The binder covers a largely hydrophobic surface formed by a helical stretch of the target, the loop leading into it and a neighbouring strand, with two arginines along its edge. The target is a transcriptional coactivator p15 (PC4) C-terminal domain-containing protein from Ignavibacteriota, and the binder is an 86-residue minibinder that meets it with two helices and their connecting loop.

Target sequence: MSNNNKPLDTIRFGRVSVTIWENQTPEGKVYHSFTPARTYTDADGKPKSTASFGRSDLLSLAEALREAYSKSLTAKVVPELKAKKGKPKKEV

Starting binder sequence: SPEESARQALEFIANMARENVENFESKKEVVLLMKIFIEFAGFIDEDLKRNLESLAEEIKQVDDSDMERIKKLFKIAIDMIENFLS

Here is the predicted structure of the unmutated complex.
């Protein structure tokens, strides 16, 4: 229906990342899902992604999922950049 | 829902822990993973959370060098999660 297949955010812990997706059921109910990935640089120096994880990645993955879940609880929160300190110009 | 998202995350972490449990070499790794299991369980079911907390305390008391016992207790935690979510 809608073009809502874009990520809300990507949480990164070293080479491990978790992408947060916002989805809707046909009834319009919003839910979030997570896509874990591991990035590496191949022999040619090109960045690559994989869904395969080893033992040494597990703690980073678990921490990234915990942070992604925490952020998904406040998924309606505007991007942090709107709350940026400094001299905000508000439409008052 | 927030509970459904927490169940997805917990299931993923437990599956990955199962695939790697025989290769863990550190009590610290296991204790940190147990903390994360407990946190997600708290958004799902209070009895599951408390049972995992009890296992985590038991793991903390095992000698750091006894990885066989640490892994055995950790497998019990993984079993508990898998049975709850099934």
């Amino acid at each position: 229906m809608s073009n809502n297949n874009k990520p809300l955010d990507t949480i990164r812990f070293g080479r491990v990342s978790v992408t947060i997706w916002e989805n809707q059921t046909p009834e319009g109910k919003v839910y979030h899902s997570f896509t874990p990935a591991r990035t590496y640089t191949d022999a040619d120096g090109k960045p690559k992604s994989t869904a395969s994880f080893g033992r040494s990645d597990l703690l980073s993955l678990a921490e990234a999922l915990r942070e992604a879940y925490s952020k998904s609880l406040t998924a309606k929160v505007v991007p942090e950049l709107k709350a940026k300190k400094g001299k905000p110009k508000k439409e008052v | 829902s927030p509970e459904e998202s927490a169940r997805q995350a917990l299931e993923f972490i437990a599956n990955m822990a199962r695939e790697n449990v025989e290769n863990f070499e550190s009590k610290k790794e296991v204790v940190l993973l147990m903390k994360i299991f407990i946190e997600f369980a708290g958004f799902i079911d209070e009895d599951l959370k408390r049972n995992l907390e009890s296992l985590a305390e038991e793991i903390k008391q095992v000698d750091d060098s006894d990885m066989e016992r640490i892994k055995k207790l950790f497998k019990i935690a993984i079993d508990m999660i898998e049975n709850f979510l099934s």

All structures and outcomes described here are computed, and none rests on a binding measurement. Each design places mutations in the template, the best binder so far, and is compared with it.

## Design 1: I36V

Ile36, in the binder's second helix, lies against target Ala62 and Glu63. With valine there, predicted affinity is higher, and I36V enters the template. Val36 touches only Ala62, while binder Asn20 gains a hydrogen bond to the backbone of target Phe53. The shorter side chain may let the helices settle more closely.

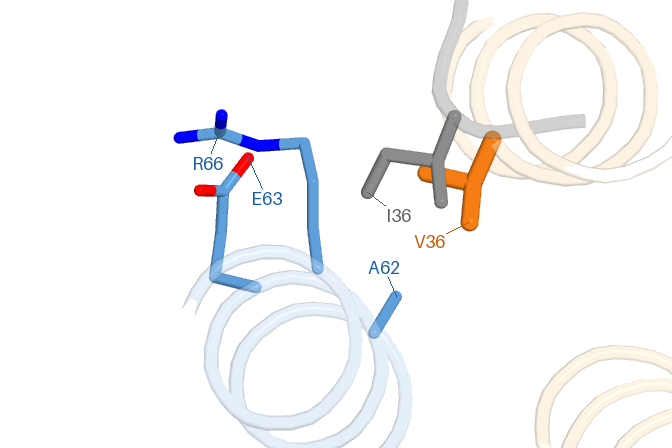
I36V beside target Ala62, Glu63 and Arg66, with the old side chain in gray, the new one in orange and target residues in blue. The close-ups each come from a single predicted structure, whose polar contacts are dashed; the text follows the consensus of the predictions, so the two can differ.

## Design 2: E25K

The binder's loop residue Glu25 only grazes target Arg55. Lysine leaves the prediction essentially unchanged, and the template stands. Lys25 is equally peripheral, which probably explains why reversing the charge matters so little.

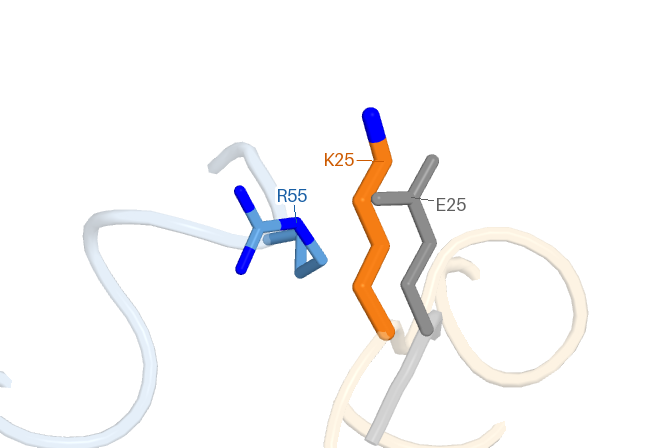
E25K near target Arg55.

## Design 3: E29L

Glu29, in the second binder helix, rests against target Arg55 and forms a salt bridge with it. Leucine brings a large predicted loss, and no reliable binding pose emerges. It cannot pair with the arginine, so the charge interaction probably helps anchor this end of the binder.

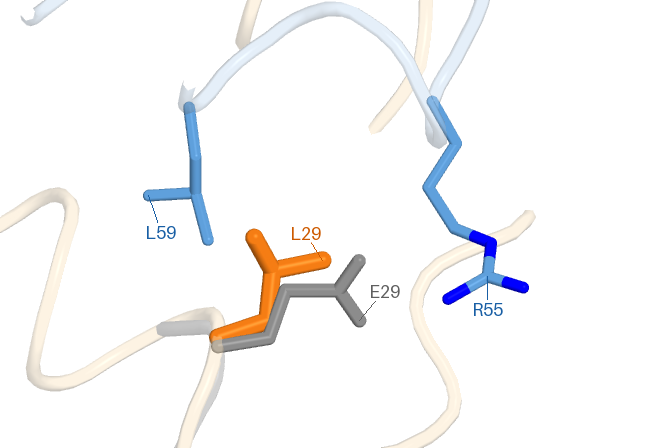
E29L laid onto the template's pose, with target Arg55 and Leu59.

## Design 4: I13K and E25D

Ile13, in the binder's first helix, contacts target Leu61 and Ala62, whereas Glu25 hardly reaches Arg55. The double mutant falls far behind in the prediction and lacks a dependable pose. A lysine charge in a hydrophobic patch is the likelier cause, although the two mutations are not separated.

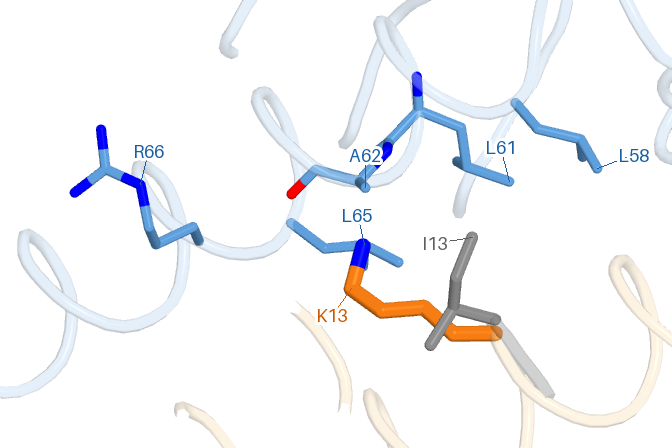
I13K laid onto the template's pose, with target Leu58, Leu61, Ala62 and Leu65.

## Design 5: E25F

Phenylalanine replaces binder Glu25, at the fringe of target Arg55. The predicted effect is strongly negative. Phe25 finds no lasting partner, binder Ile13 loses target Leu61, and binder Asn20 loses Gly54 and Leu58. The position's own contacts do not explain this, though the loop may prefer a flexible polar residue to an aromatic ring.

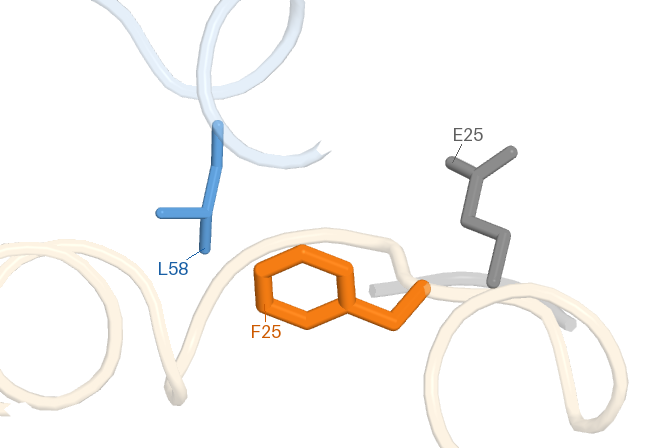
E25F near target Leu58, with the old binder laid onto the new pose.

## Design 6: Q8E

Gln8, in the first binder helix, lies along target Ser33 and Phe34 and hydrogen-bonds to the Phe34 backbone. Glutamate is heavily disfavored by the calculation, which cannot place the binder with confidence. Though similar in shape, it lacks the amide hydrogens that probably let glutamine pair with the strand.

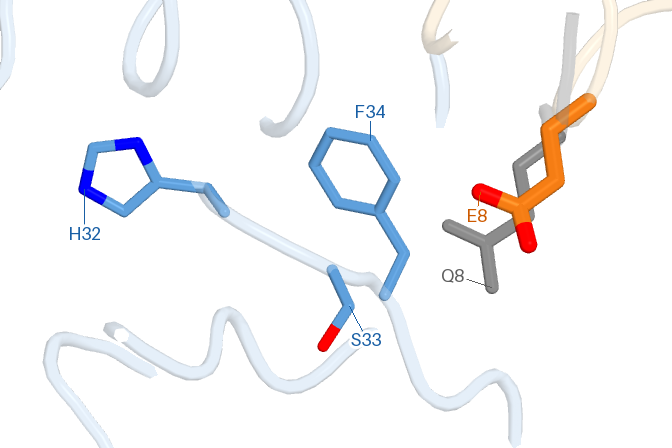
Q8E beside target His32, Ser33 and Phe34.

## Design 7: L33F

Leu33, in the second binder helix, sits against target Leu58 and Leu59. Predicted affinity is much lower with phenylalanine, and the pose becomes uncertain. Hydrophobicity alone seems insufficient, and the rigid ring may not fit where leucine does.

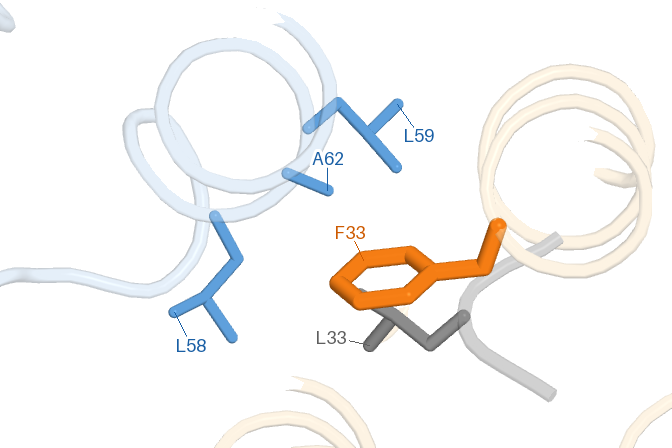
L33F beside target Leu58, Leu59 and Ala62.

## Design 8: A17V

Ala17, in the first binder helix, makes only marginal contact with target Leu58. Valine comes out ahead in the prediction, and A17V joins I36V in the template. Contact with Leu58 stays marginal, so the interface offers no clear explanation. Better packing within the binder is one possibility.

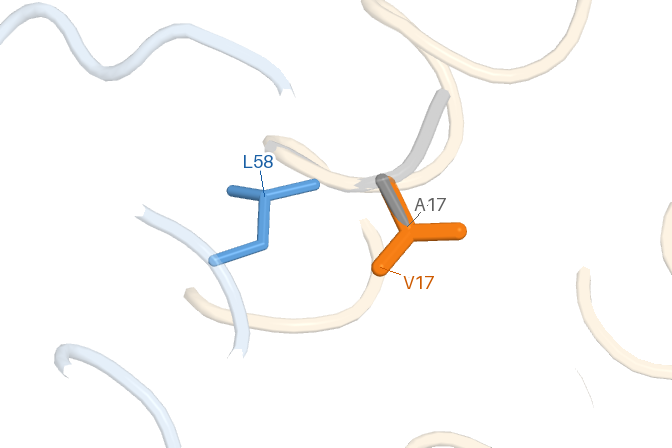
A17V near target Leu58.

## Design 9: N20I

Binder Asn20, in the first helix, hydrogen-bonds to the backbone of target Phe53 and Arg55 and touches Gly54, Arg55 and Leu58. Isoleucine produces a large predicted loss, with no trustworthy pose. Its side chain cannot form hydrogen bonds, which probably leaves the target's backbone groups here without partners.

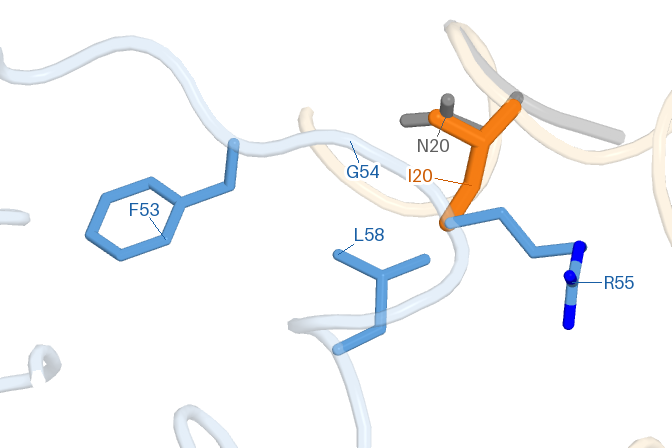
N20I laid onto the template's pose, with target Phe53, Gly54, Arg55 and Leu58.

## Design 10: Q8K and V36L

Binder Gln8 contacts target Ser33 and Phe34, bonding to the latter's backbone, and binder Val36 rests on Ala62. The calculation strongly disfavors the pair and settles on no clear pose. Lysine may fail to reproduce the amide's bonding, and leucine may crowd Ala62, but either or both could be responsible.

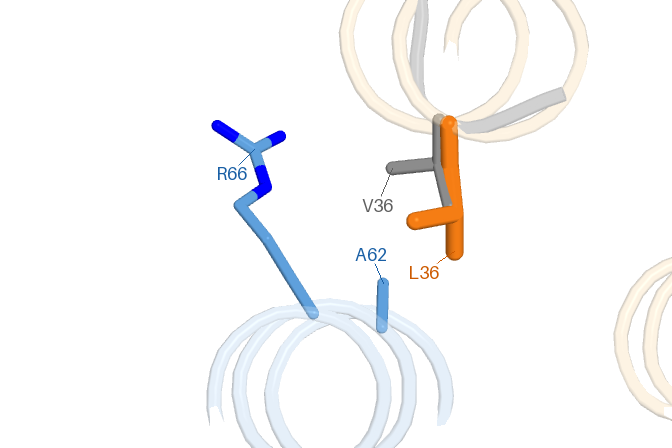
V36L beside target Ala62 and Arg66.

## Design 11: M16A and F43H

Met16, in the first binder helix, touches target Phe53 and Leu61, and Phe43, in the second, lies against target Tyr69. Together the mutations give a predicted gain, and both pass into the template.

Ala16 retains only Phe53, while His43 stays against Tyr69 and adds a hydrogen bond to it. The first helix also shifts its contacts: Gln8 gains a bond to the target's His32 backbone, Pro2 loses one to Tyr69, and Phe12 trades target Phe53 and Leu61 for Phe34. The new bonds may account for the gain, but neither mutation is tested alone.

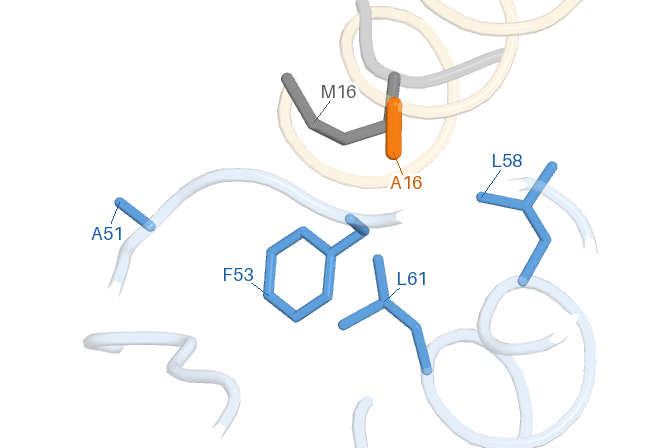
M16A beside target Ala51, Phe53, Leu58 and Leu61.

## Design 12: F24Y

Phe24, in the binder's loop, lies against target Arg55 and Leu58. The predicted effect of tyrosine is negative. Tyr24 keeps the same partners, so the contacts do not show why. Its hydroxyl may be partly buried without a compensating hydrogen bond.

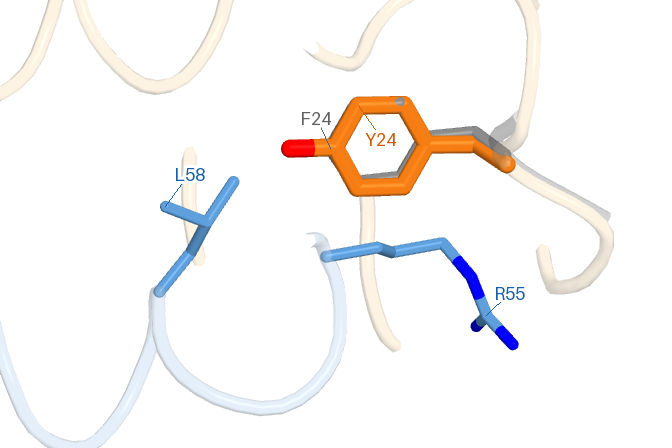
F24Y beside target Arg55 and Leu58.

## Design 13: L32I

Leu32, in the second binder helix, contacts target Leu59. Isoleucine comes out about level in the prediction and is not adopted. It also touches Leu59, suggesting that either branched shape serves here.

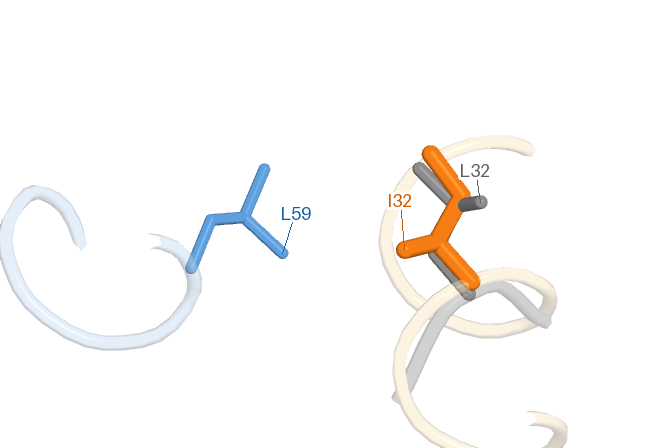
L32I beside target Leu59.

## Design 14: I13R

Arginine replaces binder Ile13, which rests on target Leu61 and Ala62. Predicted affinity is far lower, and no convincing pose remains. This single mutation supports the inference from design 4 that the hydrophobic patch accommodates a long, charged side chain poorly.

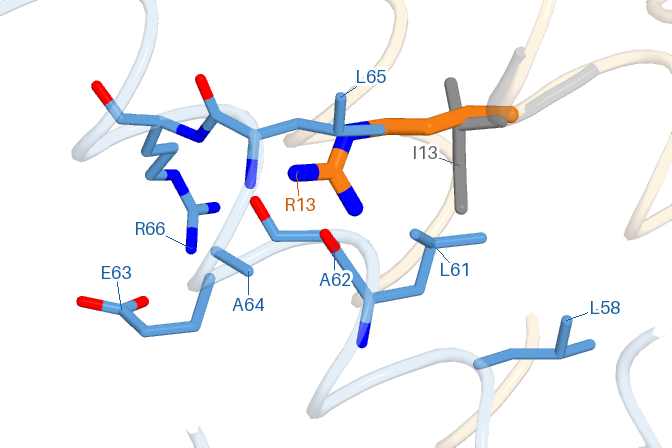
I13R laid onto the template's pose, with target Leu58, Leu61, Ala62 and Leu65.

## Design 15: F12R

Phe12, in the first binder helix, contacts target Phe34, Pro36 and Leu65. Arginine comes out behind in the prediction. It still touches Pro36 and Leu65, but exchanges packing against Phe34 for a hydrogen bond to that residue's backbone. The bond apparently does not make up for the aromatic ring.

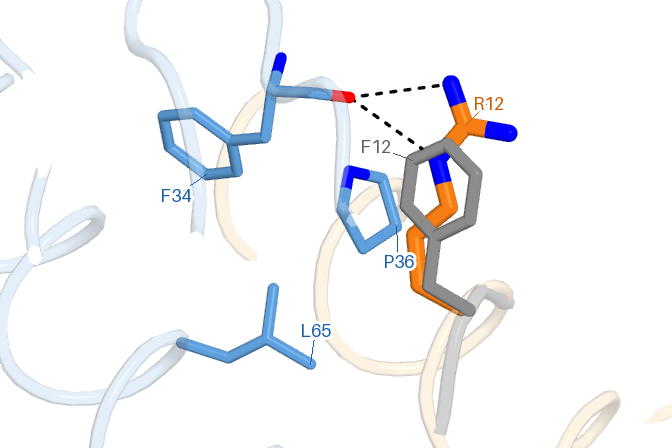
F12R beside target Phe34, Pro36 and Leu65.

## Design 16: L33Q and F40Y

In the second binder helix, Leu33 meets target Leu58 and Leu59, and Phe40 meets Leu65, Arg66 and Tyr69. The combined predicted loss is large, and the binder's placement is unresolved. Both mutations bring polar groups into mostly hydrophobic contacts, a plausible cause that cannot be assigned to one of them.

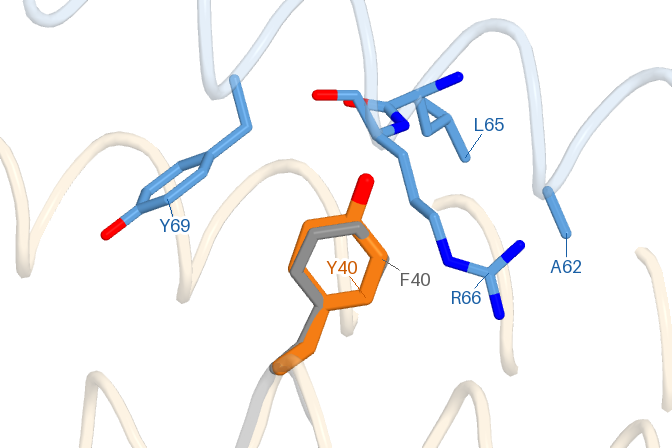
F40Y laid onto the template's pose, with target Ala62, Leu65, Arg66 and Tyr69.

## Design 17: L33K

Lysine takes the place of binder Leu33 against target Leu58 and Leu59. This design trails the template widely in the prediction and has no well-defined pose. Taken with the phenylalanine variant, it suggests that the site needs both leucine's shape and its nonpolar character.

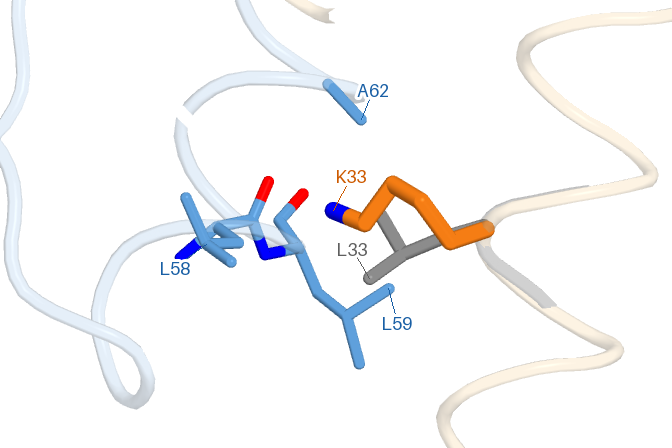
L33K laid onto the template's pose, with target Leu58, Leu59 and Ala62.

## Design 18: A9M and E39Q

Ala9, in the first binder helix, touches target Leu65, and Glu39, in the second, forms a salt bridge with target Arg66. The predicted effect is roughly neutral, so the template is retained. Met9 additionally reaches target Phe34, Ala68 and Tyr69, while Gln39 holds Arg66 by a hydrogen bond. Binder Pro2 regains its bond to Tyr69 as His43 loses its own. Added packing and lost charge pairing may offset each other.

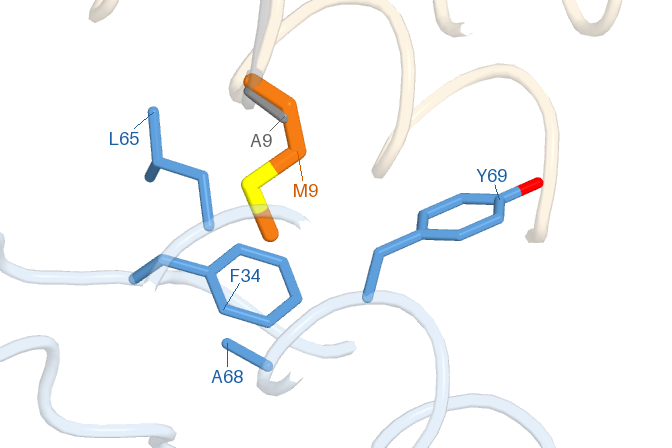
A9M beside target Phe34, Leu65, Ala68 and Tyr69.

## The resulting binder

Design 11 is the best overall, carrying M16A, A17V, I36V and F43H. It comes out far ahead of the starting binder in the prediction, and its interface is modelled with confidence.

Final binder sequence: SPEESARQALEFIANAVRENVENFESKKEVVLLMKVFIEFAGHIDEDLKRNLESLAEEIKQVDDSDMERIKKLFKIAIDMIENFLS

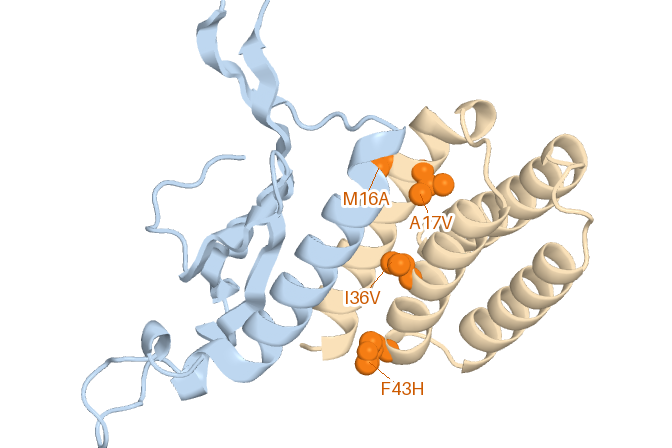
The final complex, with the target in pale blue, the binder in pale orange and the side chains that differ from the start as orange spheres.

## What the target asks of a binder

The predictions favor a closely fitted hydrophobic centre. This means binder Ile13 against target Leu61 and Ala62, Leu33 against Leu58 and Leu59, and phenylalanine at binder positions 12 and 24. Phe40 covers target Leu65, Arg66 and Tyr69, although it is never varied alone. Valine is preferred to isoleucine at binder position 36 and to alanine at 17, position 32 accepts leucine or isoleucine, and Ala16 and His43 are favored as a pair.

Around this centre, the calculation favors specific polar partners: the amides of binder Gln8 and Asn20 for the target's strand and loop backbone, and the carboxylate of Glu29 for target Arg55. Evidence that binder Glu39 needs its salt bridge to Arg66 is weaker.

The predictions argue against positive charge at binder positions 12, 13 and 33, phenylalanine at 25 or 33, tyrosine at 24, glutamate at 8, and hydrophobic replacements for Asn20 or Glu29.